Side-chain changes in a minibinder directed at a Vibrio MutT/nudix family protein

The target was a MutT/nudix family protein from Vibrio. Its binding site comprised one face of a helix together with nearby loop and strand residues, and offered hydrophobic side chains alongside charged and polar ones.

Target sequence: MKHLATSVDPVVQAQKDFQTQVRLASRAIVLNKQNEVLALYTDRFDDYSLPGGGLRKGEDPIVGMIRELQEETGARNVHNIQPLGIYEEFRPQGTEVGQVVHMVSYCYACKVDDQLRKPTPEDYEIQNGSRPVWLDIHQAIAHNEQALMDPSHHGENLERETFLLRLAAKELLI

Starting sequence of the 63-residue binder: MEGIYKYAKEIAEEKGLTQEEFYQMLVVLVSAEDEDTDPNEVAKDMGLEDKADLFEMYKEKAQ

Here is the predicted structure of the unmutated complex.
Amino acid sequence: MKHLATSVDPVVQAQKDFQTQVRLASRAIVLNKQNEVLALYTDRFDDYSLPGGGLRKGEDPIVGMIRELQEETGARNVHNIQPLGIYEEFRPQGTEVGQVVHMVSYCYACKVDDQLRKPTPEDYEIQNGSRPVWLDIHQAIAHNEQALMDPSHHGENLERETFLLRLAAKELLI
Amino acid sequence: MEGIYKYAKEIAEEKGLTQEEFYQMLVVLVSAEDEDTDPNEVAKDMGLEDKADLFEMYKEKAQ
Repeated sequence: MKHLATSVDPVVQAQKDFQTQVRLASRAIVLNKQNEVLALYTDRFDDYSLPGGGLRKGEDPIVGMIRELQEETGARNVHNIQPLGIYEEFRPQGTEVGQVVHMVSYCYACKVDDQLRKPTPEDYEIQNGSRPVWLDIHQAIAHNEQALMDPSHHGENLERETFLLRLAAKELLI
Repeated sequence: MEGIYKYAKEIAEEKGLTQEEFYQMLVVLVSAEDEDTDPNEVAKDMGLEDKADLFEMYKEKAQ
């Protein structure tokens, strides 16, 4: 797959020696005909993120993308799957100096039906204050860009998610 | 989700599926696993009843 970007946390950049743990993940970029993106809004961070998550042992990235997309959003009828590329990031792992996570995200565009399945009580417990929303992709980008400027905001994923939203707006809009 | 990709890929090669057909098969299989249901029931709900042979082949491989 195409390499999209590599992001290195400033804490990691400052370290001369570190041990890395590789984590693999998949991300889904889903746009509808109104150029709305399917995102997860997290009240605690006041930001928009893309569906996705860690791959299970031996799980293919496409299988993981479909699974996470359906579980987190209730999306139905996933189709038009297009590989976009790999986003890589290096972050501190916990508080111990020299421990680094190397996150490798396999990113895909796809389409789904606009109507999502209704959430269950278990969905609310699992999602922990996140909910799926359709919103104009430019509004999602602008919102996250303001959050990136706020010194009090520290959602760990915000840089990656905003990069991917910008990429989608540049390359995937109809 | 163990084996979904492997067996679906084997079937796609045996039947000469297009990439779109292969991805469609993956969606059905992942959804069926997630719902703990028969892939042919998911396929039916998605209008893919004419593809039932693919899901029978999958079930034979996955036993």

All structures were computer models, and effects on binding were predicted from them rather than measured.

In the starting model, binder helix 2 supplied most of the interface. Its Tyr23 lay against target Ile62 and Ile81, Val27 against target Ile66 and Val78, and Val30 against target Val63, Ile66 and Arg67. Further along, binder Ser31 hydrogen-bonded to target Gln70, and binder Asp34 sat near target Glu71. Outside this helix, binder Met1 met target Val63 and Arg67, and binder Tyr5 met target Asp60 and Val63. Each round made one change to the best binder so far, the incumbent, and was judged against it.

(1) Tyr23Phe was computed to be strongly unfavorable. The tyrosine had rested on target Ile62 and Ile81, whereas the variant could not be placed reliably on the target. Phenylalanine lacks only the hydroxyl, which suggests that this group mattered, although no hydrogen bond was identified to explain why.

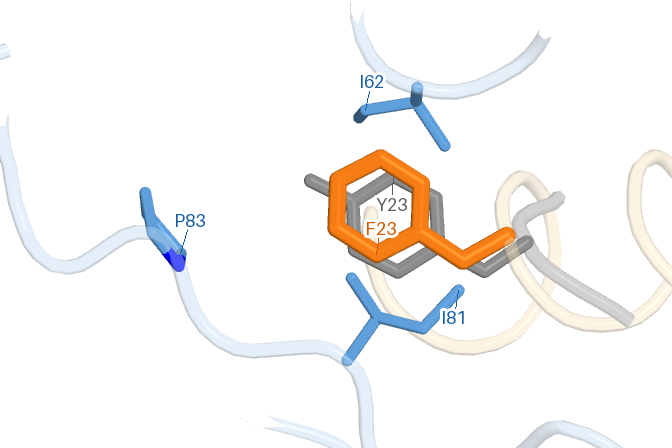
Tyr23Phe beside target Ile62, Ile81 and Pro83, with the old side chain in gray, the new one in orange and target residues in blue. Each close-up shows one of several predicted models, with close polar atoms joined by dashes; the discussion ignores those that don't recur across predictions.

(2) Asp45Glu, in binder helix 3, was computed to be favorable and was carried forward. Neither side chain made a persistent contact with the target. Glutamate carries the same charge one methylene further out, but the contacts at this stage did not explain the gain.

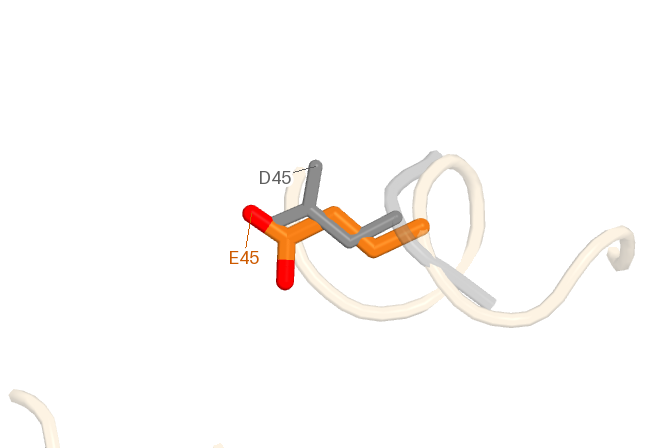
Asp45Glu, with no target residue near enough to be drawn.

(3) For Met1Trp, the computed effect was highly unfavorable. Methionine, in the binder's N-terminal loop, had lain against target Val63 and Arg67, and with tryptophan no dependable binding arrangement emerged. A rigid indole may have been unable to follow a surface that suited a slender, flexible chain.

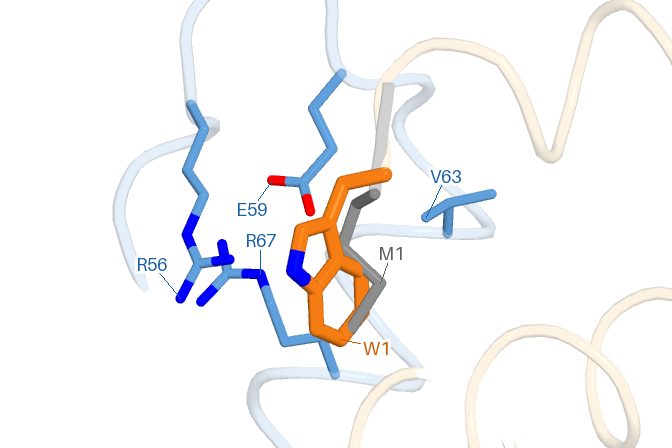
Met1Trp with target Arg56, Glu59, Val63 and Arg67.

(4) Val27Phe was also computed to be very unfavorable. Valine had fitted against target Ile66 and Val78, but the variant's position on the target was uncertain. Both residues are hydrophobic, so the size or shape of the ring was the likelier problem.

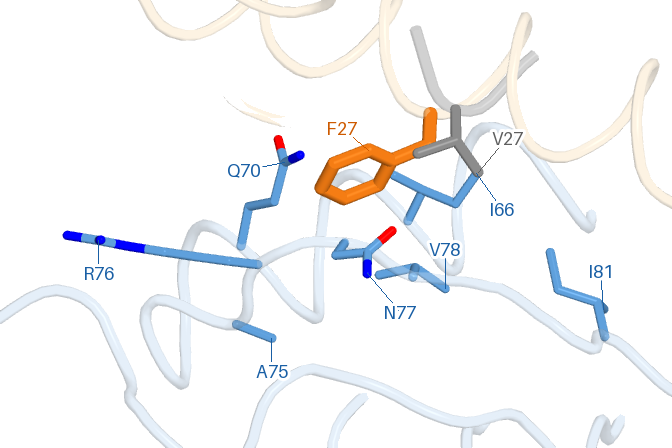
Val27Phe among target residues including Ile66, Gln70, Val78 and Ile81.

(5) Tyr23Phe, now made in the incumbent carrying Glu45, was again computed to be strongly unfavorable. A complex with tyrosine against target Ile62 and Ile81 once more gave way to an ill-defined one. The change in helix 3 had evidently not made the hydroxyl dispensable.

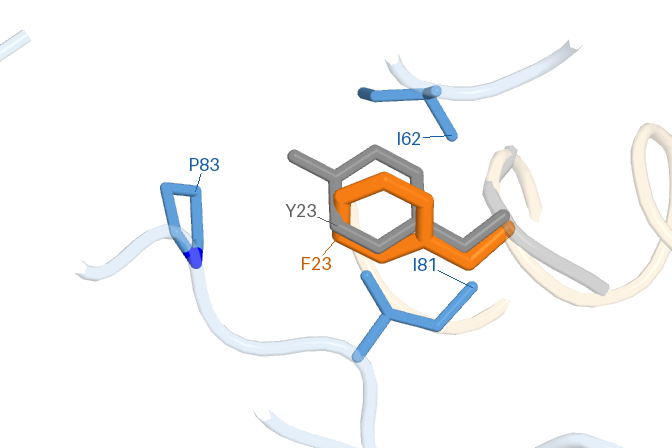
Tyr23Phe superimposed on the earlier design's pose, with target Ile62, Ile81 and Pro83.

(6) The computed outcome of Val27Arg was unfavorable by a wide margin. No trustworthy model of the bound variant was obtained. Arginine put a long, charged side chain where valine had met target Ile66 and Val78, nonpolar residues that probably could not compensate for burying a charge.

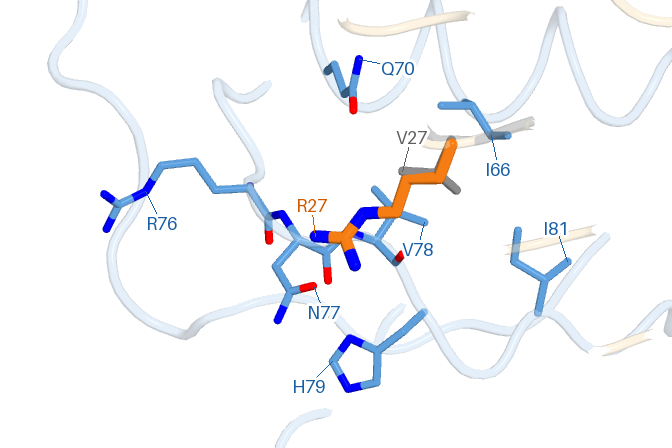
Val27Arg laid onto the earlier design's pose, with target residues including Ile66, Arg76, Asn77 and Val78.

(7) Met46Tyr, in binder helix 3, was computed to be favorable, and the variant became the incumbent. Methionine had only grazed target Asn77, whereas tyrosine lay against that loop residue and hydrogen-bonded to its backbone. Salt bridges also appeared from binder Asp34 and Glu35 to target Arg76, and from binder Glu45 to target Arg117. The tyrosine may have steadied helix 3 against the loop, helping these acidic residues to reach their partners.

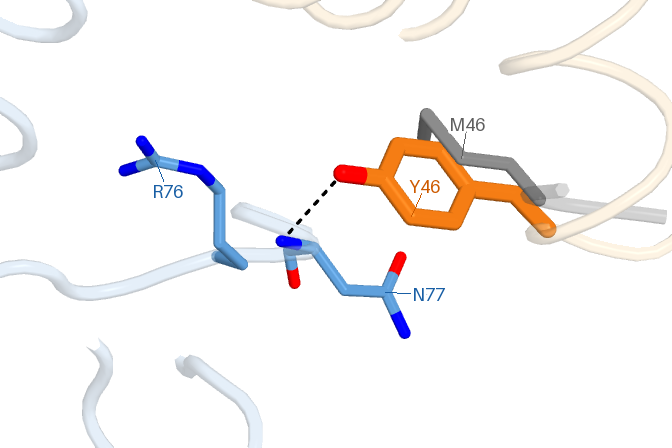
Met46Tyr beside target Arg76 and Asn77.

(8) In binder helix 1, Tyr5Lys was computed to be highly unfavorable. Lysine stayed against target Asp60 and formed a salt bridge with it, but gave up the tyrosine's contact with target Val63. Bridges were also lost from binder Asp34 to target Arg76, and from binder Glu35 and Glu45 to target Arg117. The new charge pair apparently could not replace the ring's broader packing.

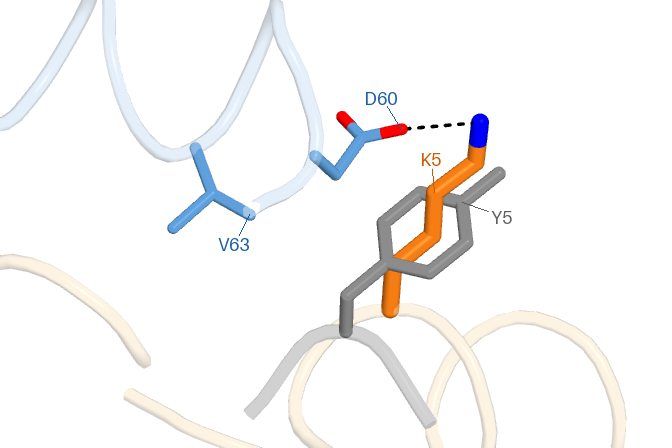
Tyr5Lys with target Asp60 and Val63.

(9) Val27Arg, repeated with Tyr46 in place, remained strongly unfavorable by computation. Removing the valine from target Ile66 and Val78 again left the binder without a reliable placement. The contacts gained in round 7 seemingly could not offset the mismatch.

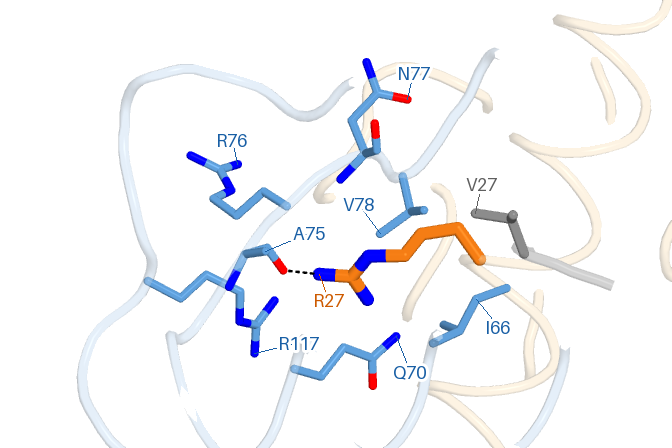
Val27Arg among target residues including Ile66, Arg76, Val78 and Arg117.

(10) Ser31Asn had a large, unfavorable computed effect. Asparagine preserved a hydrogen bond to target Gln70, yet binder Asp34 and Glu35 lost their salt bridges to target Arg76, as did binder Glu45 to target Arg117. Accommodating the longer side chain may have shifted the binder enough to separate these pairs.

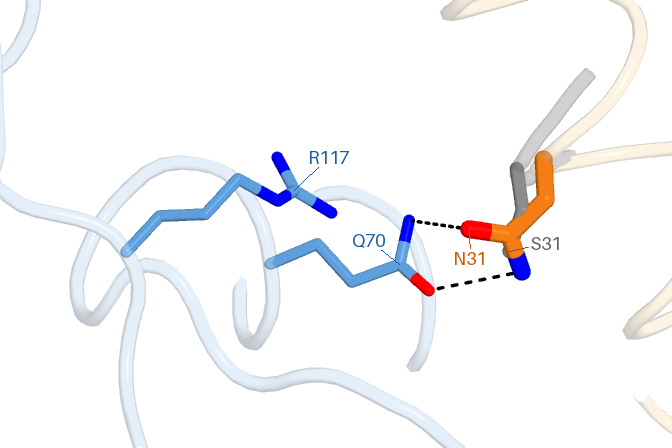
Ser31Asn with target Gln70 and Arg117.

(11) Asp34Leu was computed to be favorable and joined Glu45 and Tyr46 in the incumbent. The aspartate's salt bridge to target Arg76 was exchanged for leucine packing against target Arg67, Gln70 and Glu71, while binder Glu45 picked up a bridge to Arg76. Long polar side chains have methylene groups on which a leucine can rest. The change may also have relieved repulsion, since the aspartate had lain near the acidic target Glu71 in the starting model.

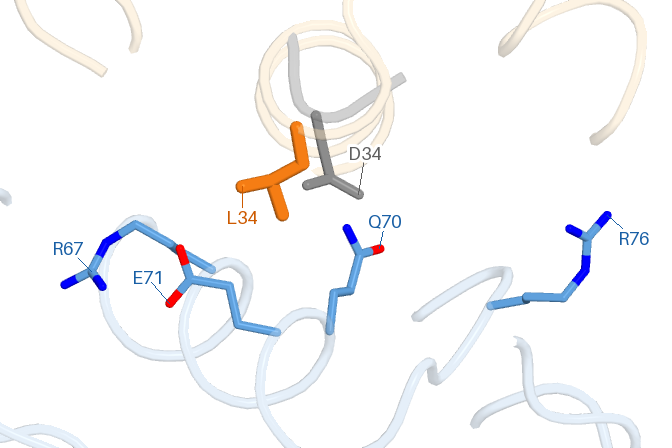
Asp34Leu with target Arg67, Gln70, Glu71 and Arg76.

(12) Tyr46Phe was computed to be unfavorable. The ring still lay against target Asn77, but the hydrogen bond to its backbone was gone. Together with round 7, this suggested that the hydroxyl supplied part of the advantage of tyrosine.

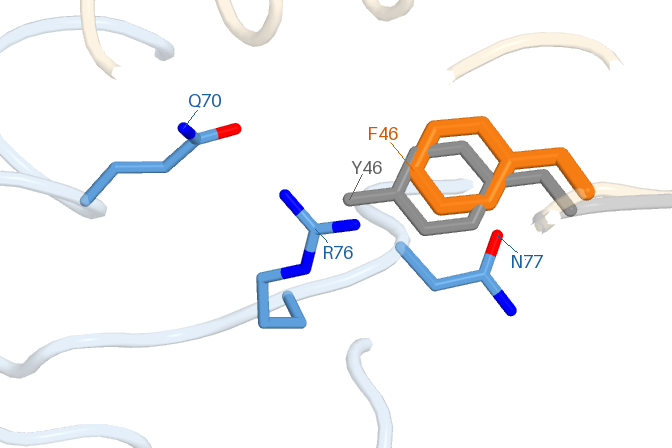
Tyr46Phe beside target Gln70, Arg76 and Asn77.

(13) With Tyr23Leu, the computed result was very unfavorable. Leucine kept the contact with target Ile62 but not that with Ile81, probably for lack of reach. Given the results for phenylalanine, this position appeared to need both the ring and its hydroxyl.

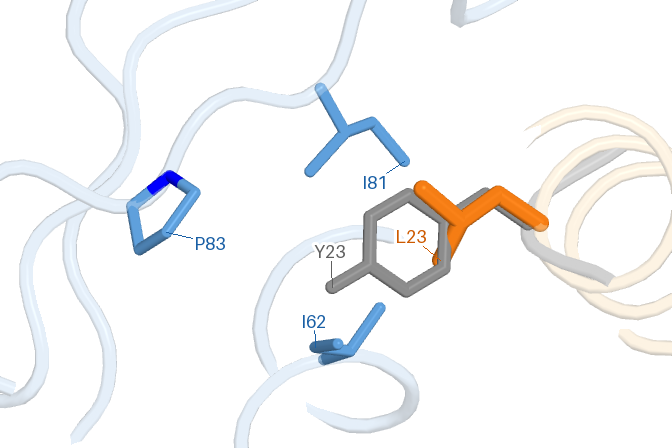
Tyr23Leu with target Ile62, Ile81 and Pro83.

(14) Val27Lys was computed to be unfavorable. In place of the valine's contacts with target Ile66 and Val78, lysine lay against target Asn77 and hydrogen-bonded to it. Binder Tyr46 also gained packing and a hydrogen bond with target Arg76. These additions apparently did not repay the loss of a compact hydrophobic fit.

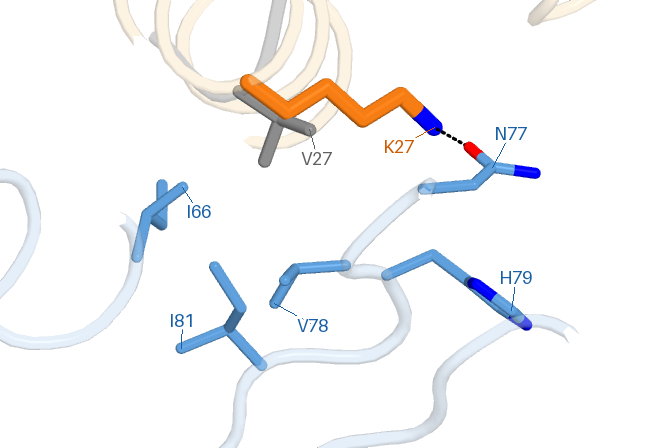
Val27Lys with target Ile66, Asn77, Val78, His79 and Ile81.

(15) Tyr5Lys, repeated in the incumbent carrying Leu34, gave an unfavorable computed result. Lysine again formed a salt bridge with target Asp60 and lost the contact with target Val63. No bridges were lost elsewhere this time, which may explain why the penalty was smaller than in round 8.

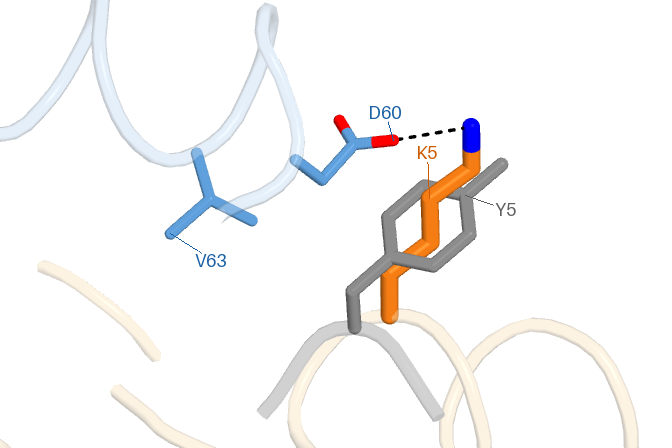
Tyr5Lys beside target Asp60 and Val63.

(16) Leu26Trp, in binder helix 2, was computed to be strongly unfavorable. Leucine had made only glancing contact with target Ile62, Val63 and Ile66, whereas tryptophan pressed against Val63 and Ile66 and hydrogen-bonded to the Val63 backbone. However, binder Tyr5 lost contact with target Asp60, binder Tyr23 with target Ile81, and binder Val30 with target Ile66. The indole probably acted as a wedge, making its own contacts at the expense of its neighbors.

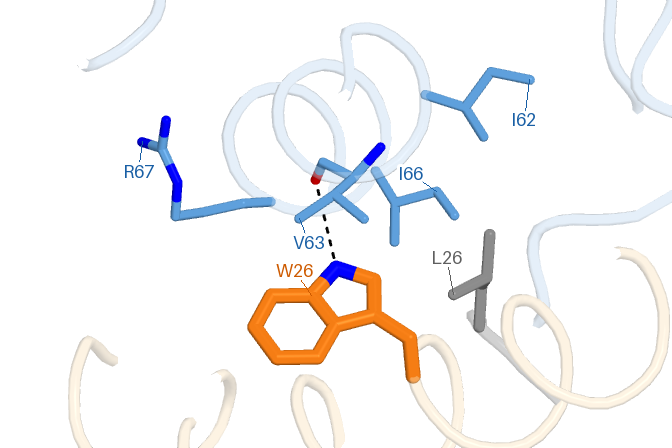
Leu26Trp with target Ile62, Val63, Ile66 and Arg67.

The best design overall was the incumbent from round 11, which carried Asp45Glu, Met46Tyr and Asp34Leu. It was computed to be far more favorable than the start, and its interface was predicted with confidence.

Final binder sequence: MEGIYKYAKEIAEEKGLTQEEFYQMLVVLVSAELEDTDPNEVAKEYGLEDKADLFEMYKEKAQ

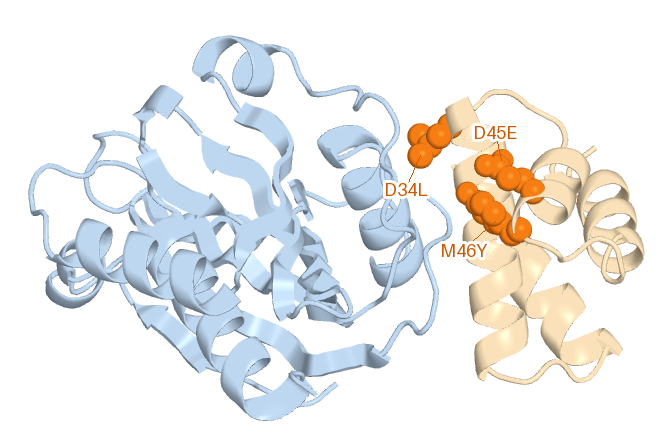
The whole final complex, with the target in pale blue, the binder in pale orange and side chains that differ from the start as orange spheres.

Against this target, the predictions favored a closely fitted hydrophobic core on binder helix 2: tyrosine at 23 spanning target Ile62 and Ile81, and a small nonpolar valine at 27 against target Ile66 and Val78. Binder Val30 also belonged to this core but was never varied. Around it, the preferred binder residues were flexible Met1 and aromatic Tyr5, both touching target Val63, a short hydrogen-bonding Ser31 at target Gln70, and nonpolar Leu34 beside target Glu71. Toward the target's loops, the predictions favored Tyr46 for its hydrogen bond to the target Asn77 backbone, and glutamate at 45. In the final model, Glu45 paired with target Arg76 and Arg117, and binder Glu35 with target Arg117.

The predictions argued against bulky aromatic residues at binder positions 1, 26 and 27, positive charge at 5 and 27, the longer asparagine at 31, leucine at 23, and removal of the hydroxyl at 23 or 46. A new hydrogen bond or salt bridge was not predicted to help when it cost existing hydrophobic packing.